# A helical minibinder against a Kribbella DUF4031 protein

The target was a DUF4031 domain-containing protein from Kribbella, possibly a single domain of the full protein.

Target sequence: MTVYVDDMRRQVRPGSERWSHLFATTTRELDEFAAMLGQARDLIEDEGGVHEHYLISDAERRIALACGAVNLSYPRGVALLLATRRRRVTPAADKENGR

Starting binder sequence: QKYGELPKPLLPLLLRMLRVATGGDDEESEALRRRVVLREYQSKPFRKVMKKAAKKAAKVSSPAEAEGIVLEAQIKFLVKEVRKERKKEQQ

Predicted starting complex, target first:
């Protein structure tokens, strides 16, 4: 299982919660990890898509890193991960079916 | 002193987090993690880590952030101990 967190830590306004992204290799792994952090499954964003993620607080990010999540720089490290995912979406086998 | 007792709800959470962090779904891996947690939770080194984490947590105003600081310290310490124990059993 490989889980990623970024370091976006975006605030809507000073003093508000800081938010980052949680990614995983598969939806199942993402959901399991997010549930461990206490996230409800319906909080998933872009489910099934290239940008599939959960938003996580600084407290959740801290726990994720302690559990072995891989840190990604925002936005560059995230962009590299997503580019890799786009390449995996078009396997050669799918083209063989004449579609 | 309070950190000498393992709160009952904390054990399942720690074991779940350690399973994710250290891997291994077989019965032997689960038994190893449980043994480490129960052994170390009352240990002097763990208590020292907890005391230091409590000082950090007291400096923040958010209860969620304070709880996260403590839980992070517990997980980091226990991951190291699980890895050490696993390495011993591989030899």
């Amino acid at each position: 299982m490989t889980v990623y967190v970024d370091d976006m830590r975006r605030q809507v306004r000073p003093g508000s919660e800081r938010w980052s992204h949680l990614f995983a290799t598969t939806t199942r792994e993402l959901d399991e990890f997010a549930a461990m952090l206490g996230q409800a499954r319906d909080l998933i964003e872009d489910e099934g898509g290239v940008h599939e993620h959960y938003l996580i607080s600084d407290a959740e990010r801290r726990i994720a890193l302690a559990c072995g999540a891989v840190n990604l720089s925002y936005p560059r490290g995230v962009a590299l991960l997503l580019a890799t995912r786009r390449r995996r979406v078009t396997p050669a086998a799918d083209k063989e079916n004449g579609r | 002193q309070k950190y000498g007792e393992l709160p009952k709800p904390l054990l399942p959470l720690l074991l779940r987090m350690l399973r994710v962090a250290t891997g291994g779904d077989d019965e032997e891996s689960e038994a190893l993690r449980r043994r480490v947690v129960l052994r170390e939770y009352q240990s002097k080194p763990f208590r020292k880590v907890m005391k230091k984490a409590a000082k950090k947590a007291a400096k923040v105003s958010s209860p969620a952030e304070a709880e996260g600081i403590v839980l992070e310290a517990q997980i980091k310490f226990l991951v190291k101990e699980v890895r050490k124990e696993r390495k011993k059993e591989q030899q």

The site on the target was mostly helical. Phe33, Met36, Ala59, Ile63, Leu65, Ala66 and Cys67, with Met1 from a loop, formed a nonpolar surface, while Asp58 and Arg62 supplied charge. The binder, a 91-residue miniprotein, met this surface with helices 1 and 4.

All structures and outcomes described here were predicted by computation and remain unverified by experiment. Each mutant carried one or more swaps made in the running best, the top design up to that point, and was compared with it.

## Helices 1 and 4 across the site

The first mutant combined Met17→Gly, Asp25→Ser and Glu27→Arg. The binder's Met17, in helix 1, had rested against target Met36, Ile63 and Cys67, whereas Asp25 in a loop and Glu27 in helix 2 had no lasting contacts. In this mutant, the predicted bond with the target was far weaker than in the starting design. No reliable bound arrangement emerged. Glycine probably emptied a nonpolar contact and loosened the helix, although the other swaps may have contributed.

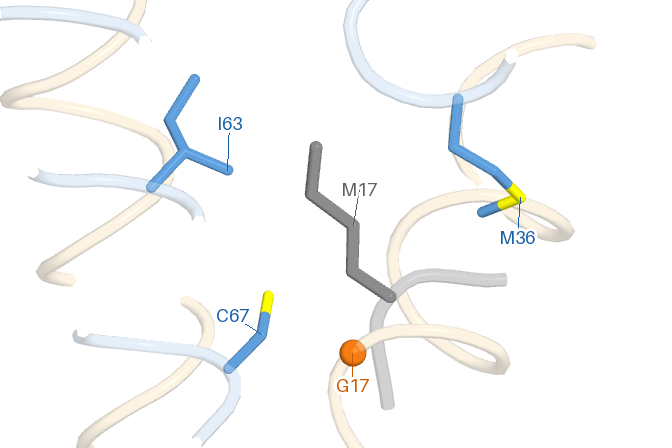
Met17→Gly, with the old side chain in gray, the new residue in orange, and target Met36, Ile63 and Cys67 in blue. The close-ups each come from a single predicted structure, whose polar contacts are dashed; the text follows the consensus of the predictions, so the two can differ.

Glu72→Tyr replaced a helix 4 residue that had lain against target Arg62 and Ala66 and formed a salt bridge with the arginine. Introducing it into the binder sharply lowered the predicted affinity. The binder could no longer be placed with confidence. Tyrosine is neutral and bulky, so the lost charge pairing, crowding or both were likely responsible.

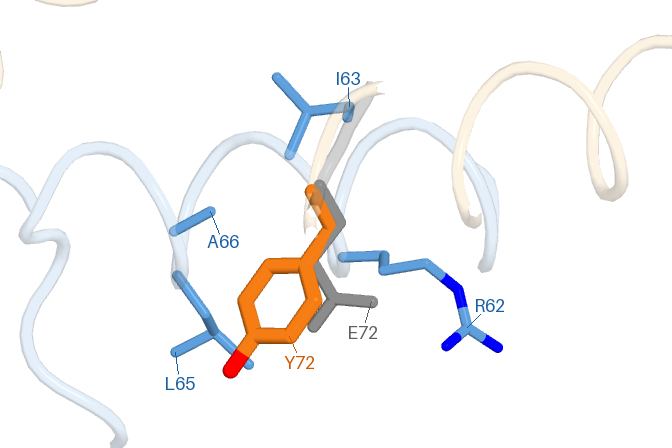
Glu72→Tyr, overlaid on the earlier pose beside target Arg62, Ile63, Leu65 and Ala66.

Arg16→Leu, Ala21→Asn and Glu65→His altered both helices. The binder's Arg16 had touched target Met36, its Ala21 had touched Cys67, and its Glu65 had formed a salt bridge with Arg62. In summary, the prediction was a large setback. The complex was poorly defined, and any of the swaps could have hurt: two removed charges, and asparagine brought a polar amide into a nonpolar contact.

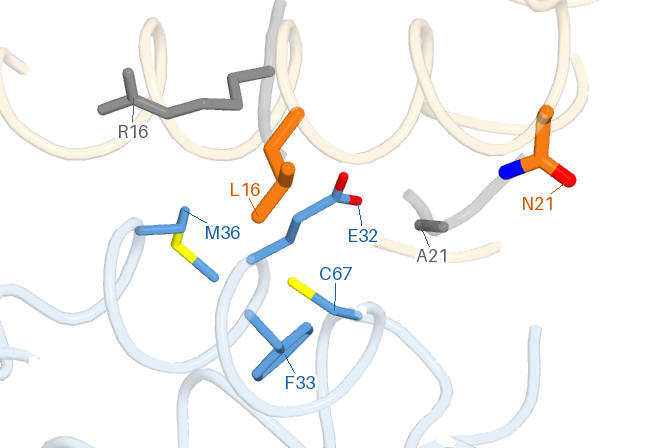
Arg16→Leu and Ala21→Asn near target Glu32, Phe33, Met36 and Cys67.

## Binder position 17 and the nonpolar patch

Met17→Glu changed only the binder residue lying on target Met36, Ile63 and Cys67. Modelled binding was far weaker than in the running best. No dependable pose was found, plausibly because burying a carboxylate among nonpolar groups strips away its water without offering a partner in return.

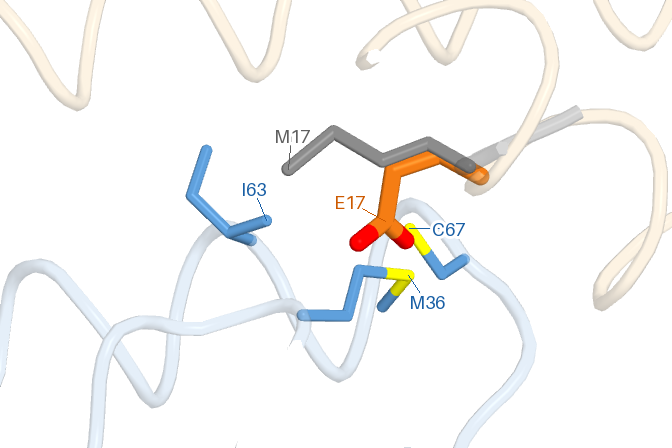
Met17→Glu, superimposed on the earlier pose with target Met36, Ile63 and Cys67.

Met17→Tyr offered the same patch an aromatic ring in place of the flexible methionine. This swap raised the predicted affinity, and the mutant became the running best. Tyr17 kept the contacts with target Met36, Ile63 and Cys67, while the binder's Glu65 came near the like-charged target Asp58. Since the partners at position 17 were unchanged, the ring may simply have covered them more fully.

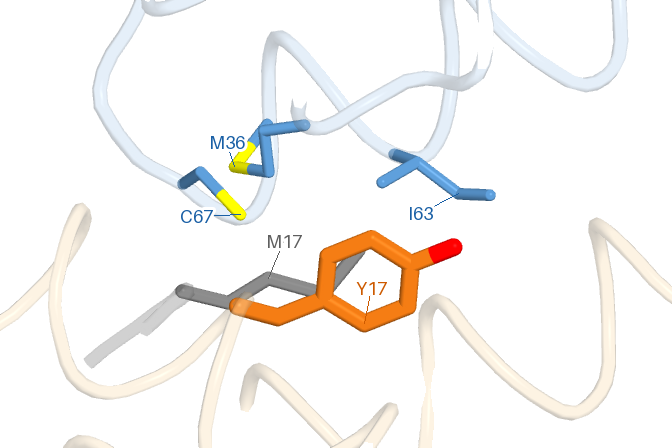
Met17→Tyr against target Met36, Ile63 and Cys67.

## Helix 4 along target Ile63

Leu71→Ala, Glu72→Thr and Lys76→Met all fell in helix 4. The binder's Leu71 had leaned on target Ile63, its Glu72 had paired with Arg62, and its Lys76 had grazed Ala66. Together they amounted to a large computed setback. The binding geometry became uncertain. Shortening the leucine and removing the salt bridge were both plausible causes, but their effects could not be separated.

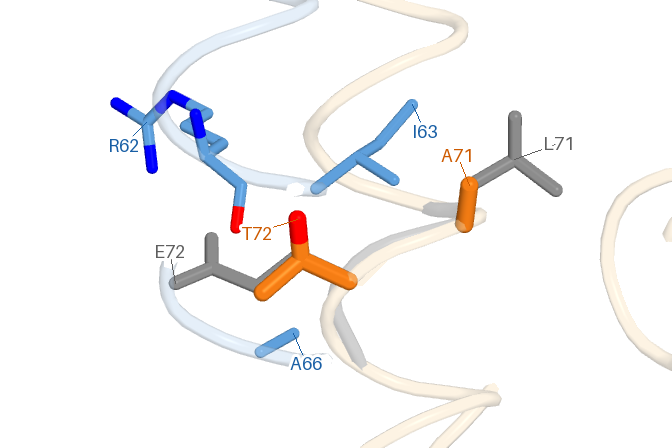
Glu72→Thr and Leu71→Ala, overlaid on the earlier pose with target Arg62, Ile63 and Ala66.

Leu71→Phe enlarged a binder side chain that had touched target Ile63. The mutant was expected to bind far more weakly than the running best. It had no trustworthy pose. Phenylalanine preserved the nonpolar character, which suggested that the trouble lay in fitting a broad, rigid ring into this space.

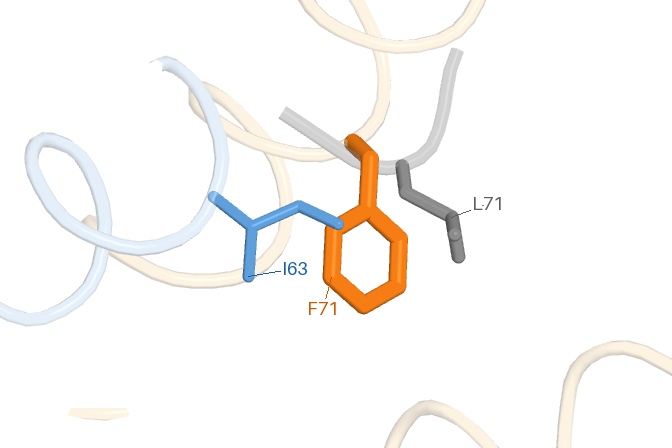
Leu71→Phe beside target Ile63.

Leu71→Lys put a flexible, charged side chain at the same contact with target Ile63. Introducing it lowered the predicted affinity, though less severely than phenylalanine had. Lys71 still lay against Ile63. Elsewhere, the binder's Arg19 gained a salt bridge with target Glu32, its Val20 touched Met1, and its Glu65 was no longer near Asp58. Lysine's hydrocarbon stem probably imitated leucine in part, at the cost of bringing a charge close to nonpolar surface.

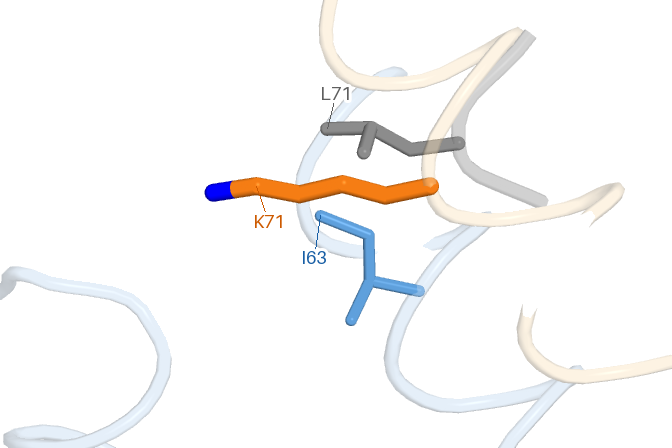
Leu71→Lys beside target Ile63.

Gly68→Ala, Gln74→Phe and Lys76→Arg were next in helix 4. The binder's Gly68 had only brushed target Ala59 and Arg62, its Lys76 had skimmed Ala66, and its Gln74 had no stable contact. The computed result was an improvement, and all three swaps were carried forward. Ala68 settled against target Ala59 and Ile63, and Arg76 against Ala66, while Phe74 found no steady partner. Alanine may have filled a small gap and stiffened the helix, but no swap was tested alone.

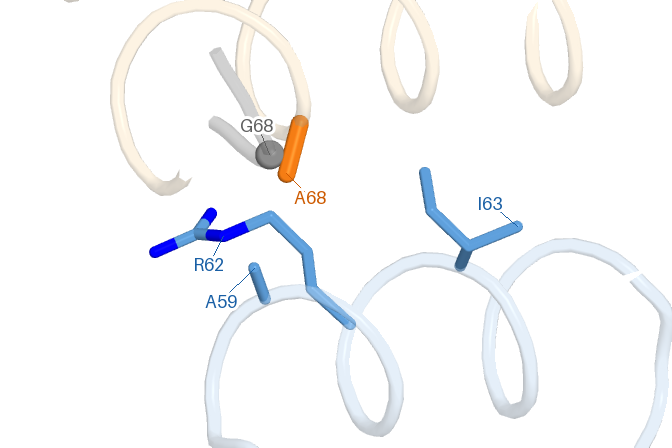
Gly68→Ala facing target Ala59, Arg62 and Ile63.

## Around target Met36 and Arg62

Arg16→Met, Glu65→Asp and Glu72→Lys changed three charged binder residues. Arg16 had rested on target Met36, Glu65 had lightly touched target Asp58 and Ala59, and Glu72 had contacted target Ala66 and bridged to Arg62. The predicted bond was far weaker than in the running best. No convincing complex formed in the model. A lysine facing the target's arginine was a likely source of repulsion, though it was not the only change.

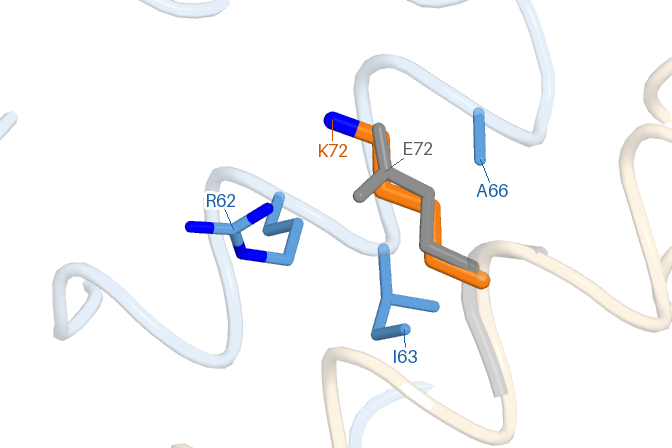
Glu72→Lys, superimposed on the earlier pose near target Arg62, Ile63 and Ala66.

Another mutant joined Arg16→Gln, Lys56→Leu and Ile75→Met. The binder's Arg16 had contacted target Met36, its Lys56 in helix 3 had sat near the like-charged Arg62, and its Ile75 in helix 4 had spanned Ile63, Ala66 and Cys67. These swaps greatly reduced the modelled affinity. The binder's placement was unresolved. Any relief from removing the lysine's charge was apparently outweighed, perhaps by disturbed packing at position 16 or 75.

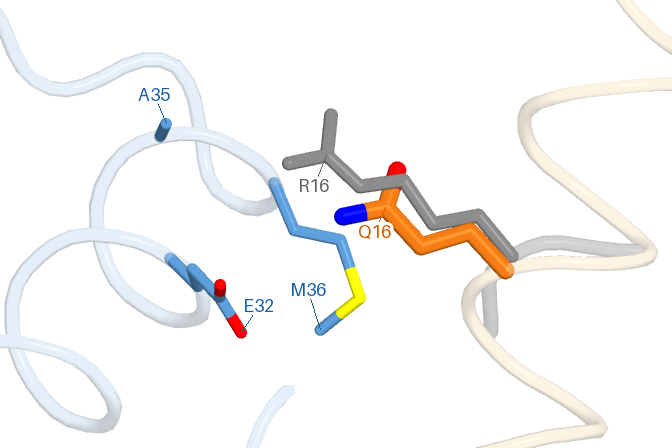
Arg16→Gln, overlaid on the earlier pose with target Glu32, Ala35 and Met36.

Glu65→Met, Ala68→Ile and Val79→Arg ran along helix 4. The binder's Ala68 had nestled against target Ala59 and Ile63, while its Glu65 had grazed Asp58 and Ala59, and its Val79 had grazed Ala66. Overall, this was a large predicted setback. Met65 touched target Ala59, Ile68 added target Arg62 to its partners, and Arg79 skimmed target Ala66, Cys67 and Gly68. However, the binder's Arg16, Ile69 and Glu72 lost their packing against target Met36, Arg62 and Ala66, respectively. The bulkier isoleucine may have wedged the surfaces apart, although its part was not isolated.

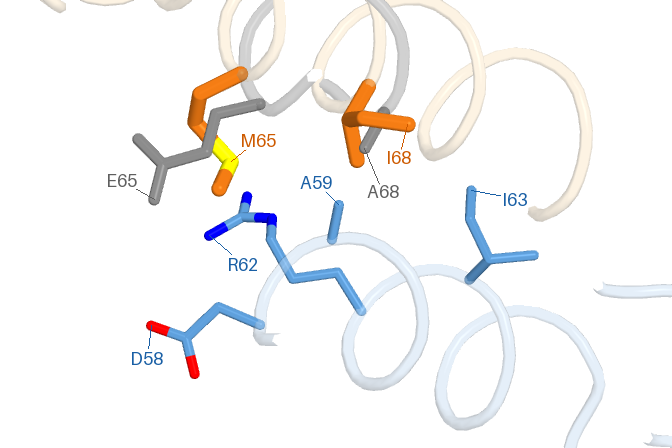
Ala68→Ile and Glu65→Met beside target Asp58, Ala59, Arg62 and Ile63.

## The surface around target Cys67

Tyr17→Ile, Ala21→Phe and Ile75→Trp replaced binder residues that had all touched target Cys67. Tyr17 had also covered target Met36 and Ile63, and Ile75 had covered target Ile63 and Ala66. Binding was computed to be far weaker than in the running best. No reliable pose remained, possibly because two new aromatic rings crowded an already occupied surface.

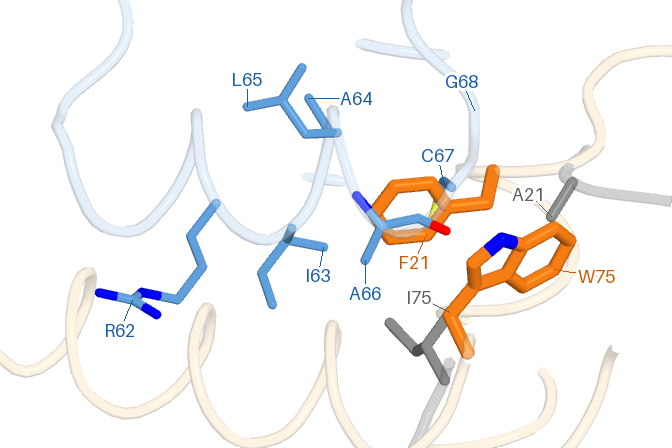
Ile75→Trp and Ala21→Phe, superimposed on the earlier pose along target Arg62 through Gly68.

Tyr17→Trp, Val20→Trp and Arg76→Tyr followed. The binder's Tyr17 had lain on target Met36, Ile63 and Cys67, its Val20 on Phe33, and its Arg76 on Ala66. Introducing the three rings steeply lowered the expected affinity. Trp20 reached target Met1, Val3, Phe33 and Met36, Tyr76 stayed on target Ala66, and Ala68 gained target Arg62. Trp17 kept target Met36 and Cys67 but lost Ile63. The wider reach of helix 1 may have come at the expense of a close central fit.

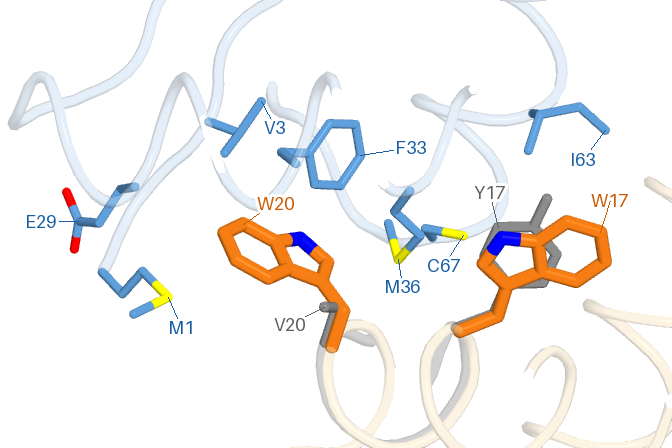
Val20→Trp and Tyr17→Trp among target Met1, Val3, Glu29, Phe33, Met36, Ile63 and Cys67.

## The rim of the interface

Lys8→Glu reversed a charge early in helix 1, where the binder had no persistent contact with the target. In sum, it was predicted to be a roughly neutral change, and it was not kept. Glu8 likewise found no partner on the target, which probably explained why its charge mattered so little.

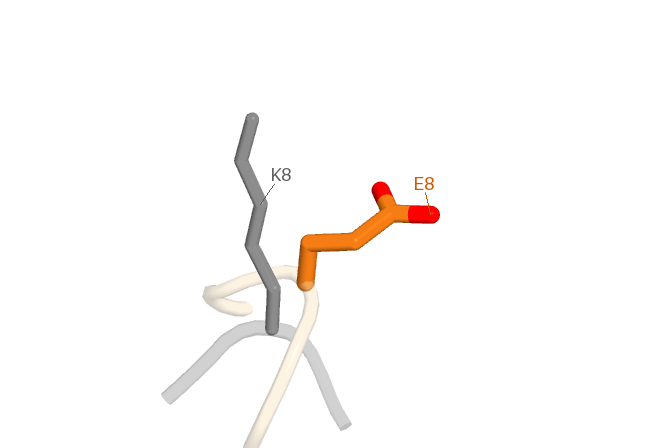
Lys8→Glu, with no target residue close enough to be drawn.

Glu65→Asp shortened the binder's acidic side chain that had brushed target Asp58 and Ala59. The modelled bond was about as strong as in the running best, which retained its glutamate. Aspartate made the same glancing contacts, suggesting that side-chain length counted for little at this edge.

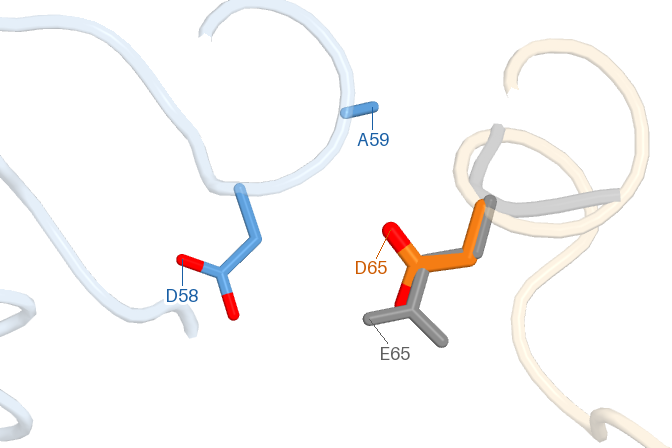
Glu65→Asp near target Asp58 and Ala59.

## The contact helices and the scaffold behind them

Tyr17→Gly, Ile75→Leu and Arg76→Lys involved both contact helices. The binder's Tyr17 and Ile75 had together covered target Met36, Ile63, Ala66 and Cys67, and its Arg76 had rested on Ala66. The swaps cut the predicted affinity drastically. The model gave no clear binding mode. Loss of the ring was the likeliest cause, in keeping with the earlier mutant bearing Gly17, although glycine was never tried alone.

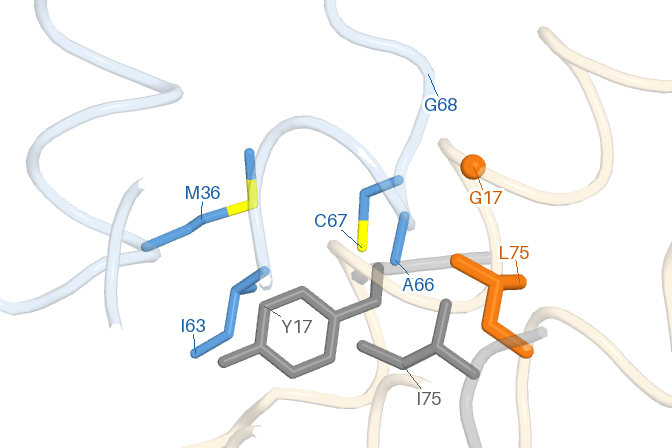
Ile75→Leu and Tyr17→Gly with target Met36, Ile63, Ala66, Cys67 and Gly68.

Asp25→Ser, in a binder loop, came with Met50→Ala and Ala58→Lys in helix 3. None of the old residues had steadily touched the target. The prediction was an improvement, and this mutant became the running best. The new residues made no steady contact either, but the binder's Arg16 gained a hydrogen bond to the backbone of target Met36, and its Ala68 came against Arg62. Contacts at the swapped positions did not explain the gain; a subtle adjustment of the fold was one possibility.

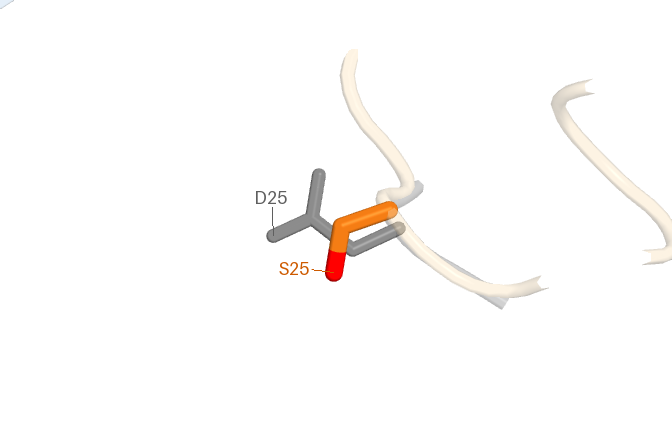
Asp25→Ser, with the old binder overlaid on the new pose and no target residue near enough to be drawn.

Glu72→Lys, now on its own, reversed the charge of the binder residue that had touched target Ala66 and formed a salt bridge with Arg62. Predicted binding was far weaker than in the running best. No credible pose was obtained. Together with the tyrosine mutant at this position, the result suggested that the pairing of glutamate with target Arg62 anchored helix 4.

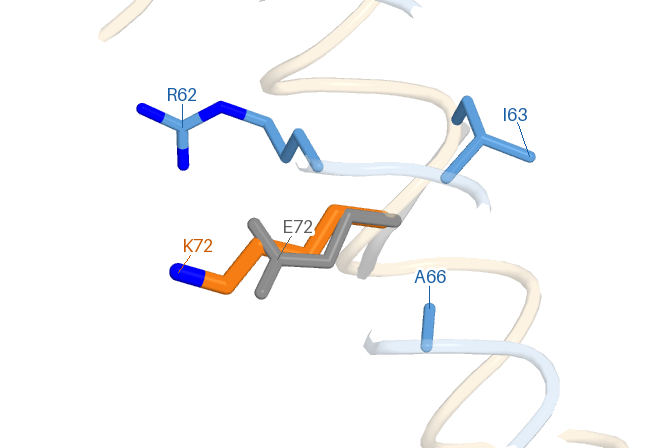
Glu72→Lys, overlaid on the earlier pose beside target Arg62, Ile63 and Ala66.

## The whole interface

The best design overall carried Met17→Tyr, Asp25→Ser, Met50→Ala, Ala58→Lys, Gly68→Ala, Gln74→Phe and Lys76→Arg. It was predicted to bind far better than the starting design, and its interface was modelled with confidence.

Final binder sequence: QKYGELPKPLLPLLLRYLRVATGGSDEESEALRRRVVLREYQSKPFRKVAKKAAKKAKKVSSPAEAEAIVLEAFIRFLVKEVRKERKKEQQ

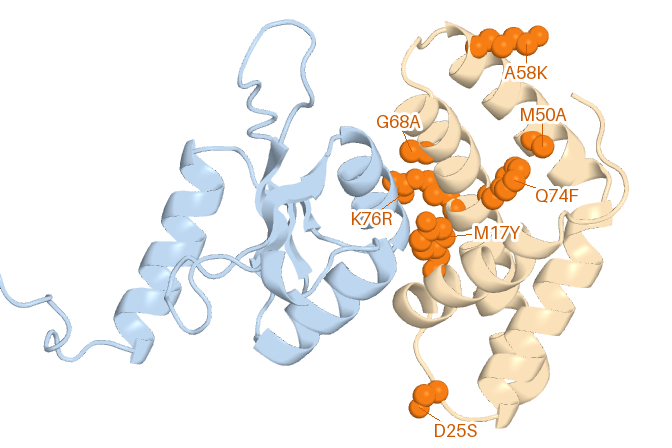
The whole final complex, with the target in pale blue, the binder in pale orange, and side chains that differ from the start as orange spheres.

The predictions favored a closely fitted nonpolar face over target Met36, Ile63, Ala66 and Cys67, with an acidic partner for target Arg62. The clearest evidence came from single swaps in the binder. Position 17 did best with tyrosine, accepted methionine and fared badly with glutamate. Position 71 favored leucine over both lysine and phenylalanine. Position 72 called for glutamate, as every mutant that replaced it fell far behind.

Combined swaps gave more tentative support to a compact Val20, small alanines at 21 and 68, a branched Ile75, and arginines at 16 and 76. The binder's Glu65 ended with a salt bridge to target Arg62 and a hydrogen bond to the backbone of target Ala59, although aspartate had served about equally well in an earlier design. Changes away from the contact face also proved able to improve predicted binding.

The predictions disfavored glycine at binder position 17, new charges on the nonpolar patch, a positive residue at position 72, and several bulky side chains added at once. A side chain that reached more of the target was no assurance of stronger modelled binding, and the favored designs kept their existing fit around target Ile63 while building on it in small steps.